# A minibinder for the molybdopterin synthase sulfur carrier subunit

Our target is the molybdopterin synthase sulfur carrier subunit.

Target sequence: MTIELRFFASVREQLGVAEERAEVPADVRTVGELRHWLIQRGGPWAEALAEGRALRMAVDHAVARPDTAIADGCEVAFFPPVTGG

Starting binder: SYLNDEEREILIEIVNGFRFHAKDLKSQEVFAKILSNFFKEHREKLTEEQKEAILRNMEIYEKNLKKEYKKTGDEELKRKAEEARKEIERLRQ

Backbone model:
Amino acid sequence: MTIELRFFASVREQLGVAEERAEVPADVRTVGELRHWLIQRGGPWAEALAEGRALRMAVDHAVARPDTAIADGCEVAFFPPVTGG
Amino acid sequence: SYLNDEEREILIEIVNGFRFHAKDLKSQEVFAKILSNFFKEHREKLTEEQKEAILRNMEIYEKNLKKEYKKTGDEELKRKAEEARKEIERLRQ
Repeated sequence: MTIELRFFASVREQLGVAEERAEVPADVRTVGELRHWLIQRGGPWAEALAEGRALRMAVDHAVARPDTAIADGCEVAFFPPVTGG
Repeated sequence: SYLNDEEREILIEIVNGFRFHAKDLKSQEVFAKILSNFFKEHREKLTEEQKEAILRNMEIYEKNLKKEYKKTGDEELKRKAEEARKEIERLRQ
């Protein structure tokens, strides 16, 4: 399935990309599984998306939990929490 | 009733995400849509102060679209600014 990925703030900076259209295996069904699948790319992906890192995710512009489903053609955003200015 | 602690934390994070990390119009658009969806999902639980925090950020997005339209003449930016204004008005109702 095709997923539109969006990256913001320090995640965007660490990866060096703001967006990517990804071909994701059909057995990756939730946003948490998608995050883990991206971590498997290694290098900056494993660091930027590390499971212990506090990140927010949104699926089609709705804030998501790790068990939130993804679908073909959806947009998934990853961004770190921001603690004030 | 009011937002629970987790919901309130999420609101603070997406408001601040727009303010501090949405550096281009495409990023601002994504956060503006997240803010609008959060408003619609939680309307009855938002204080007036929380509603205004959301709407202020959406108004900044509209203003920045208009500013870039003025510089570039890109009619898509004008249409997006008009859509943002309409959404702001719908949420205020």

Every structure and outcome here is a computational prediction, and none comes from an assay.

## The charged edges and the target's tail

Arginine in place of Glu13, with glycine in place of Asp24: predicted binding deteriorates sharply versus the starting design, our incumbent. On the binder's first helix, Glu13 forms a salt bridge with the target's Arg56, so arginine turns an attraction into a meeting of like charges. In the following loop, glycine gives up Asp24's bridge to the target's Arg12. Either substitution could be costly.

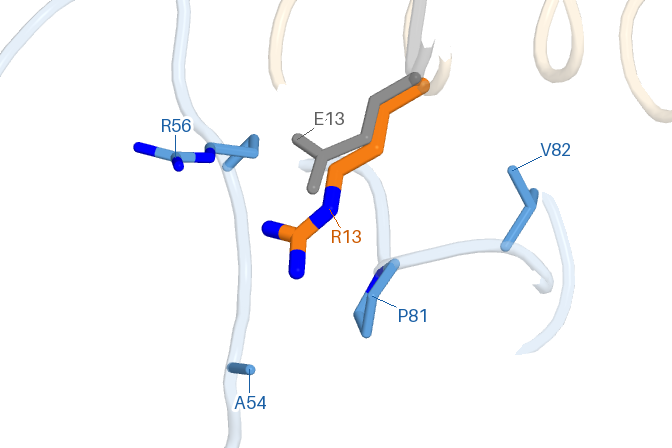
Arginine in place of Glu13 near the target's Arg56 and Pro81, with the old side chain gray, the new one orange and target residues blue. These views use one predicted model apiece and draw its polar contacts as dashes; only those that persist from model to model count as bonds in the text.

Bottom line on asparagine in place of Ser27 and serine in place of Lys33: poorer predicted binding. Both sit on the binder's second helix. Asn27 rests against the target's Phe8, as serine does, while Ser33 stays on the target's His61 and adds a hydrogen bond. The contacts don't explain the decline.

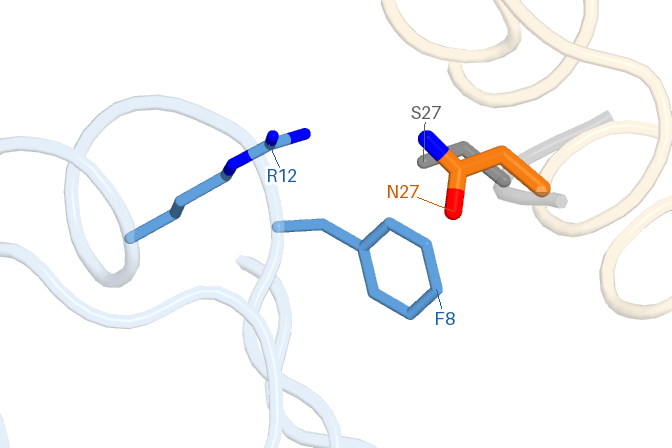
Asparagine in place of Ser27, with the target's Phe8 and Arg12.

When you put tyrosine in place of His21, predicted affinity rises. This first-helix histidine lies against the target's Ala9 and Val82. Tyrosine keeps those neighbors, reaches the target's Pro80, and hydrogen-bonds to the backbone of Pro80 and Pro81 in the tail. The larger side chain probably fits this mostly nonpolar patch better. We carry Tyr21 forward in a new incumbent.

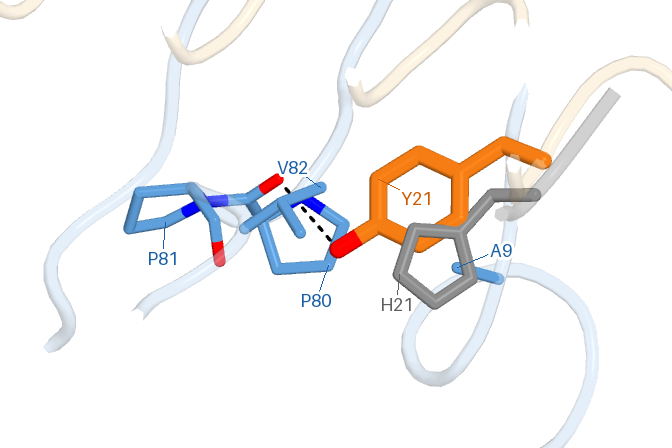
Tyrosine in place of His21, among the target's Ala9, Pro80, Pro81 and Val82.

Proline in place of Leu25, with serine in place of Asp74: modelled binding holds steady. Neither position, in the second helix and a later loop, has a lasting target contact before or after. A salt bridge appears between the binder's Glu9 and the target's Arg56 without evident benefit, and the incumbent stays.

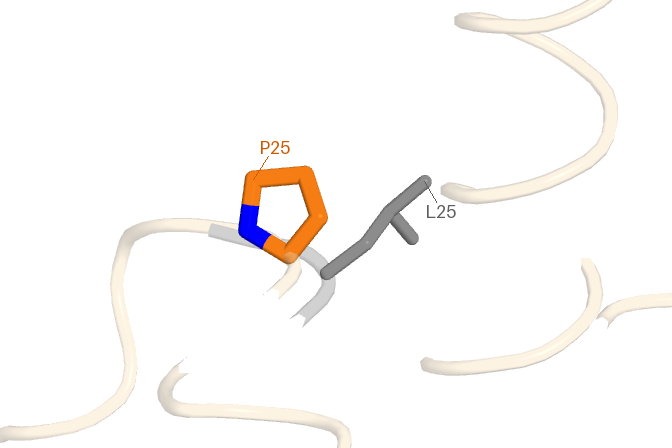
Proline in place of Leu25, with no target residue close enough to draw.

## The first helix

Bottom line on glutamate in place of Ile10: much poorer predicted binding. Isoleucine nestles against the target's Arg56 and Val63. You might expect an acid to welcome that arginine, yet Glu10 loses the contact and keeps only Val63. The likely lesson is that this spot needs nonpolar packing, and a charge here goes without a partner.

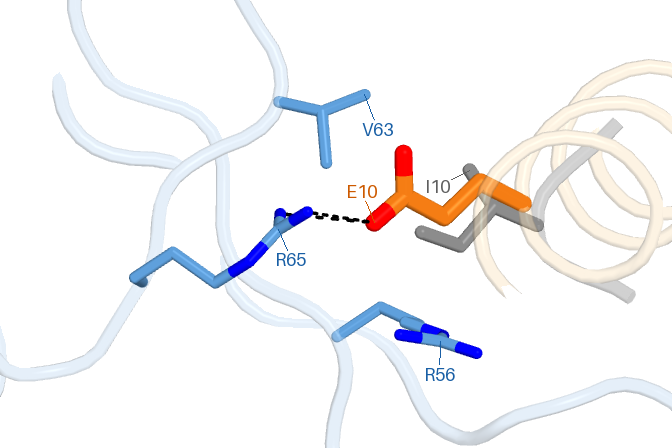
Glutamate in place of Ile10, near the target's Arg56, Val63 and Arg65.

When you put histidine in place of Glu13 and glutamate in place of Lys33, computed affinity falls steeply. His13 offers the target's Arg56 a hydrogen bond instead of a salt bridge, and Glu33 adds a hydrogen bond to the target's His61. The binder's Tyr21 also loses its bond to the target's Pro80 backbone. The missing charge pair is a plausible cause, though this mutant doesn't isolate it.

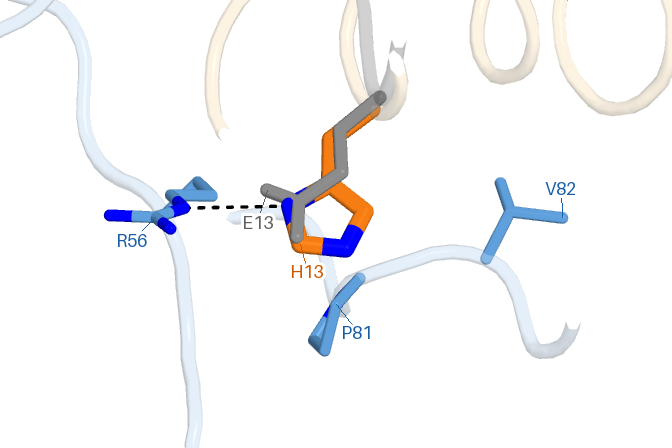
Histidine in place of Glu13, with the target's Arg56, Pro81 and Val82.

Methionine in place of Ile12, with leucine in place of Phe20: predicted binding deteriorates versus the incumbent. The binder's position 12 has no regular target partner with either side chain. Phe20 lies on the target's Val82, which the smaller leucine only grazes. Losing that nonpolar cover may account for the decline.

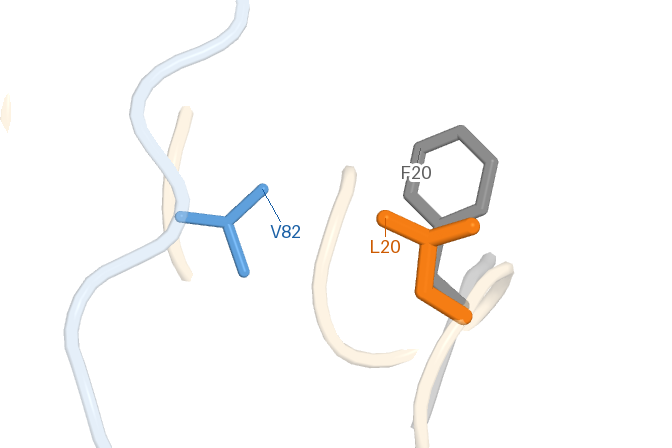
Leucine in place of Phe20, beside the target's Val82.

## The aromatic patch and the His61 loop

Bottom line on isoleucine in place of Phe31 and glutamine in place of Asn37: poorer modelled binding. From the second helix, Phe31 meets the target's Phe8 and Phe79, while isoleucine holds neither. Gln37 touches the target's His61 and Ala62 but lacks asparagine's hydrogen bond to the His61 backbone. Elsewhere, the binder's Ser27 gains a hydrogen bond to the target's Arg12, and Tyr21 loses one to the target's Pro81. I suspect the broken aromatic cluster, but there are several candidates.

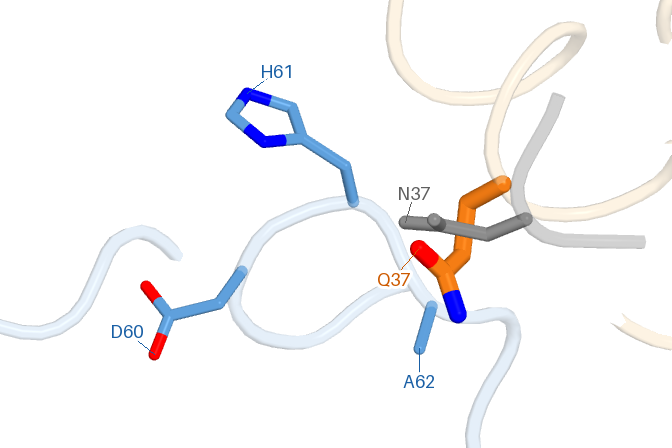
Glutamine in place of Asn37, with the target's Asp60, His61 and Ala62.

When you put tyrosine in place of Asn16 and alanine in place of Phe31, predicted affinity falls a long way. Tyr16 stays against the target's Val82, as asparagine does, but Ala31 is too short to reach the target's phenylalanines. The binder's Tyr21 also loses its packing on the target's Pro80 and its backbone hydrogen bonds. Perhaps a gap at position 31 unsettles the neighboring contacts, although Tyr16 may contribute.

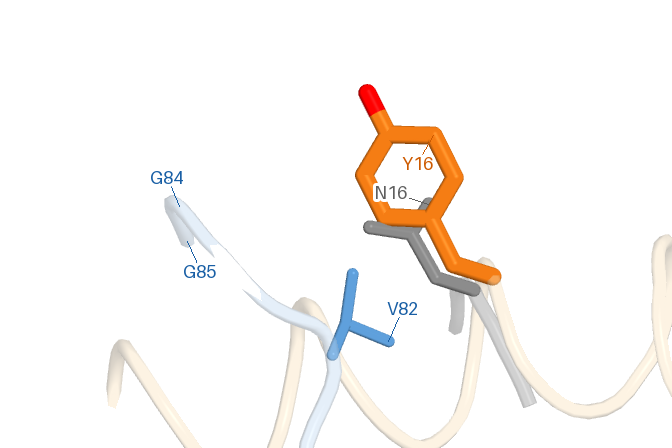
Tyrosine in place of Asn16, near the target's Val82, Gly84 and Gly85.

Aspartate in place of both Ser27 and Asn37: predicted binding improves over the incumbent. Asp27 keeps the contact with the target's Phe8 and adds a salt bridge to its Arg12. Asp37 lies against the target's His61 and Ala62, giving up the backbone hydrogen bond. The new charge pair is an appealing explanation, but the substitutions arrive together. Both join Tyr21 in the new incumbent.

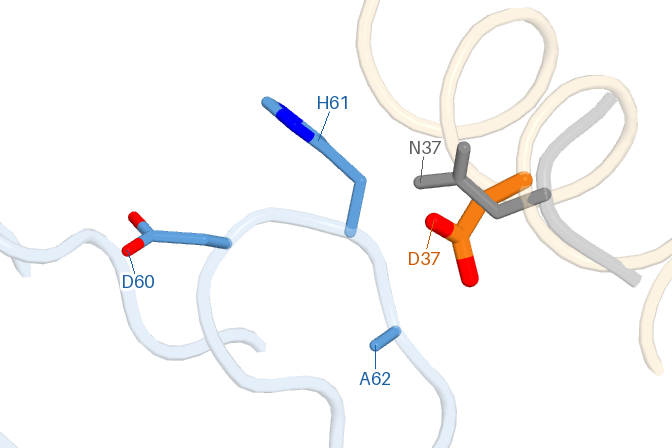
Aspartate in place of Asn37, with the target's Asp60, His61 and Ala62.

## The pocket beside Pro80

Bottom line on leucine in place of Ile14 and phenylalanine in place of Tyr21: poorer computed binding. Leu14 keeps isoleucine's contact with the target's Phe79 and adds its Val63. Phe21, lacking the hydroxyl, loses the hydrogen bonds to the target's Pro80 and Pro81, and also the Phe79 contact that tyrosine makes in this incumbent. Those losses could matter, as could the altered shape at position 14.

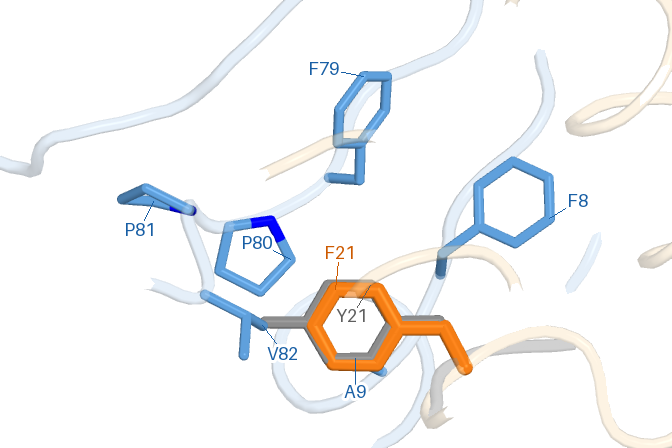
Phenylalanine in place of Tyr21, near the target's Ala9, Phe79, Pro80 and Val82.

When you put valine in place of Tyr21 and tyrosine in place of Asp27, predicted affinity falls sharply. This mutant has no reliably modelled position on the target, so we can't read its contacts. Valine may be too short to fill the pocket, and tyrosine cannot supply aspartate's charge to the target's Arg12, but these are conjectures.

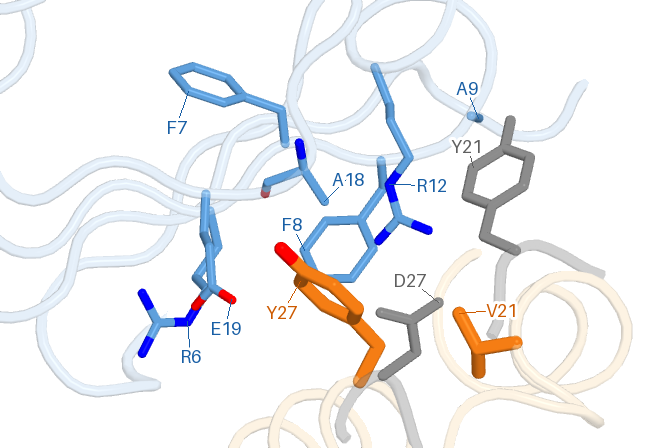
Valine in place of Tyr21 and tyrosine in place of Asp27, laid onto the earlier design's pose near the target's Phe8, Ala9 and Arg12.

Leucine in place of Tyr21, with asparagine in place of Asp37: modelled binding improves over the incumbent. Leucine fits against the target's Ala9, Phe79, Pro80 and Val82, just as tyrosine does, without the hydrogen bonds. Asn37 restores the bond to the target's His61 backbone. We can't divide the credit, but tyrosine's hydroxyl appears dispensable when the pocket is well packed. The incumbent now carries Leu21 and Asp27, with position 37 back to its original residue.

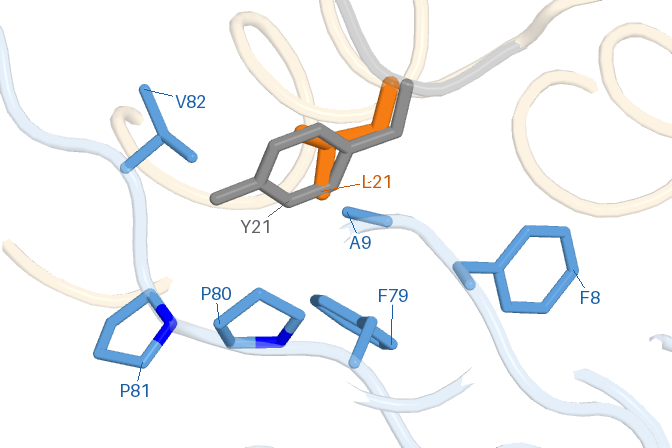
Leucine in place of Tyr21, among the target's Ala9, Phe79, Pro80 and Val82.

## The target's arginines and their neighbors

Bottom line on leucine in place of Ile10 and tyrosine in place of Glu13: much poorer predicted binding. Leu10 keeps the target's Arg56 and Val63 as partners. Tyr13 spreads across the target's Arg56, Phe79 and Val82 and bonds to its Pro80 backbone, but the salt bridge is gone. The binder's Ile14 and Leu21 lose the target's Phe79, while Ile34 shifts onto it from the target's Ala58. The bulky ring seems to disturb existing packing as well as removing a charge.

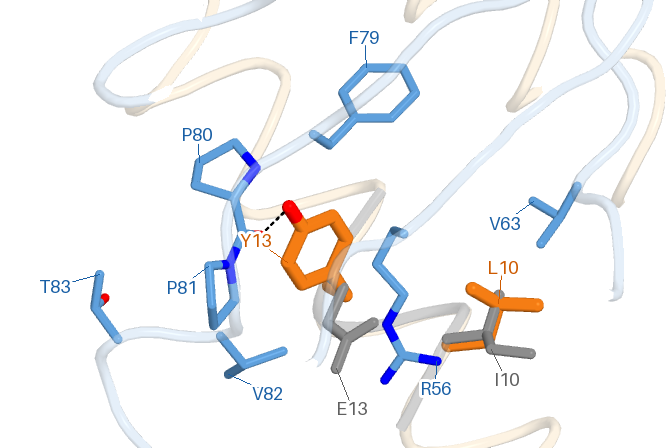
Tyrosine in place of Glu13 and leucine in place of Ile10, near the target's Arg56, Val63, Phe79 and Pro80.

When you put glutamate in place of Ile10 and serine in place of Asp27, computed affinity falls steeply. Glu10 again loses the target's Arg56, and the binder's Ile14 slips off the target's Phe79. Ser27 gives up salt bridges to the target's Arg6 and Arg12, although the binder's Asp24 picks up the latter. Since Glu10 alone produces a large predicted loss in our earlier mutant, it is the leading suspect.

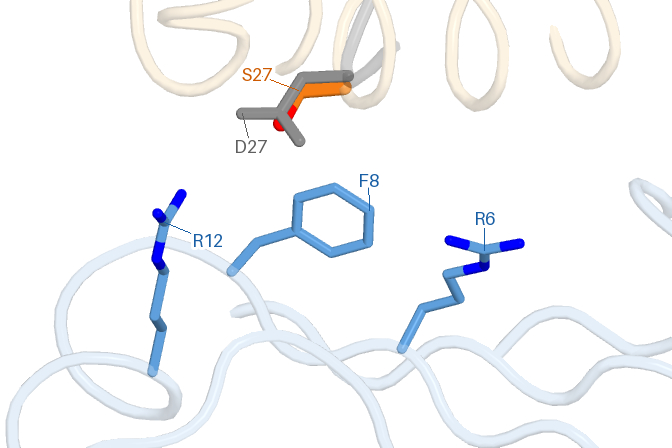
Serine in place of Asp27, with the target's Arg6, Phe8 and Arg12.

Aspartate in place of Glu6: predicted binding holds steady versus the incumbent. Near the start of the first helix, the binder's Glu6 forms a salt bridge with the target's Arg65, which the shorter aspartate does not maintain. This bridge apparently contributes little, perhaps because water competes well at the edge of an interface. We keep Glu6.

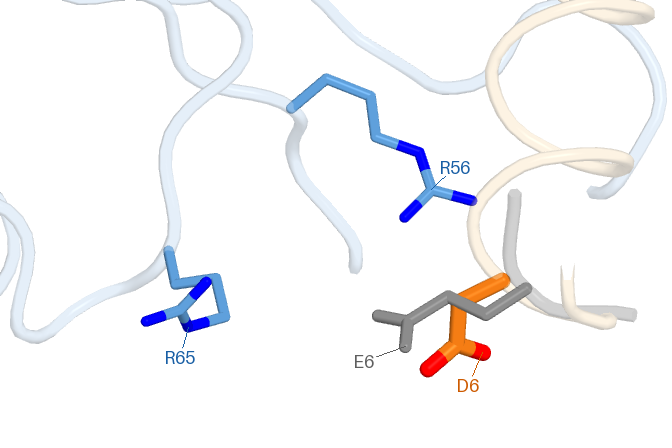
Aspartate in place of Glu6, near the target's Arg56 and Arg65.

Bottom line on glutamine in place of Val30 and leucine in place of Lys33: poorer modelled binding. Gln30 stays on the target's Phe8 and adds a hydrogen bond to its His61, while Leu33 lies on that histidine as lysine does. No lost contact explains the result. A polar amide may simply suit the aromatic surface less well than valine.

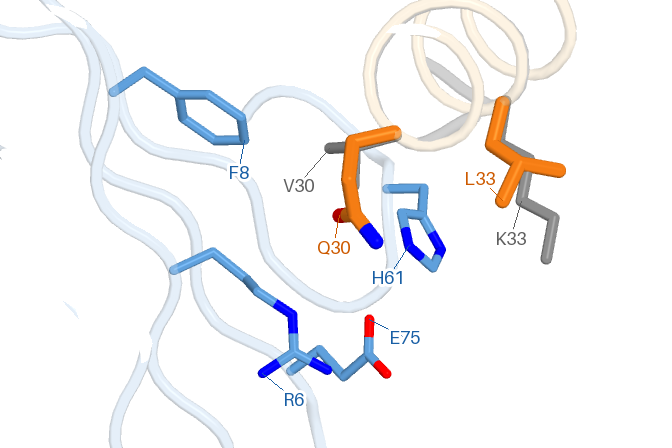
Glutamine in place of Val30 and leucine in place of Lys33, with the target's Arg6, Phe8, His61 and Glu75.

When you put serine in place of Asp27 and arginine in place of Lys78, predicted affinity holds. Position 78, on the binder's fourth helix, makes no lasting target contact either way. Ser27 trades the salt bridges to the target's Arg6 and Arg12 for a hydrogen bond to Arg12, and the binder's Asp24 bridges to that arginine too. This compensation may be why Asp27 looks replaceable here. The incumbent stays.

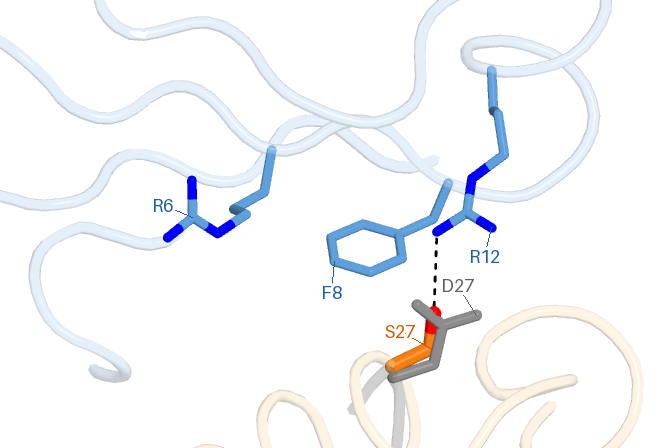
Serine in place of Asp27, beside the target's Arg6, Phe8 and Arg12.

## What the target wants

The best design has leucine in place of His21 and aspartate in place of Ser27. It is predicted to bind far better than the starting design, with a confidently modelled interface.

Final binder: SYLNDEEREILIEIVNGFRFLAKDLKDQEVFAKILSNFFKEHREKLTEEQKEAILRNMEIYEKNLKKEYKKTGDEELKRKAEEARKEIERLRQ

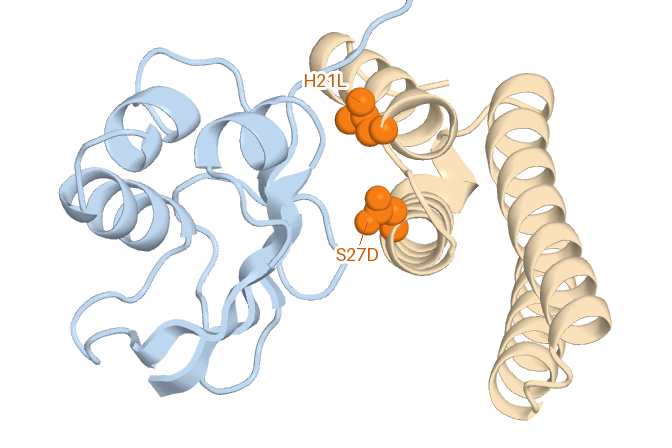
The whole final complex, with the target pale blue, the binder pale orange and the side chains that differ from the start as orange spheres.

The predictions favor a nonpolar center. The binder's Phe31 covers the target's Phe8 and Phe79, flanked by Ile14, Val30 and Ile34. Position 21 needs a side chain that fills the pocket between the target's Ala9, Phe79, Pro80 and Val82, with leucine or tyrosine favored. The binder's Ile10 supplies nonpolar packing against the target's Arg56 and Val63.

Around that center, the predictions favor acids facing the target's arginines, above all the binder's Glu13 opposite Arg56. The binder's Asp27 serves the target's Arg6 and Arg12, though serine can do about as well, and the bridge from the binder's Glu6 looks optional. Asparagines at binder positions 16 and 37 bond to the target's backbone at Val82 and His61, respectively.

The clearest thing to avoid is glutamate at position 10. The predictions also discourage replacing Glu13 or Lys33 and shrinking Phe31 or Phe20, though that evidence comes from paired substitutions. They give little reason to trade a good nonpolar fit or the salt bridge to the target's Arg56 for an extra hydrogen bond.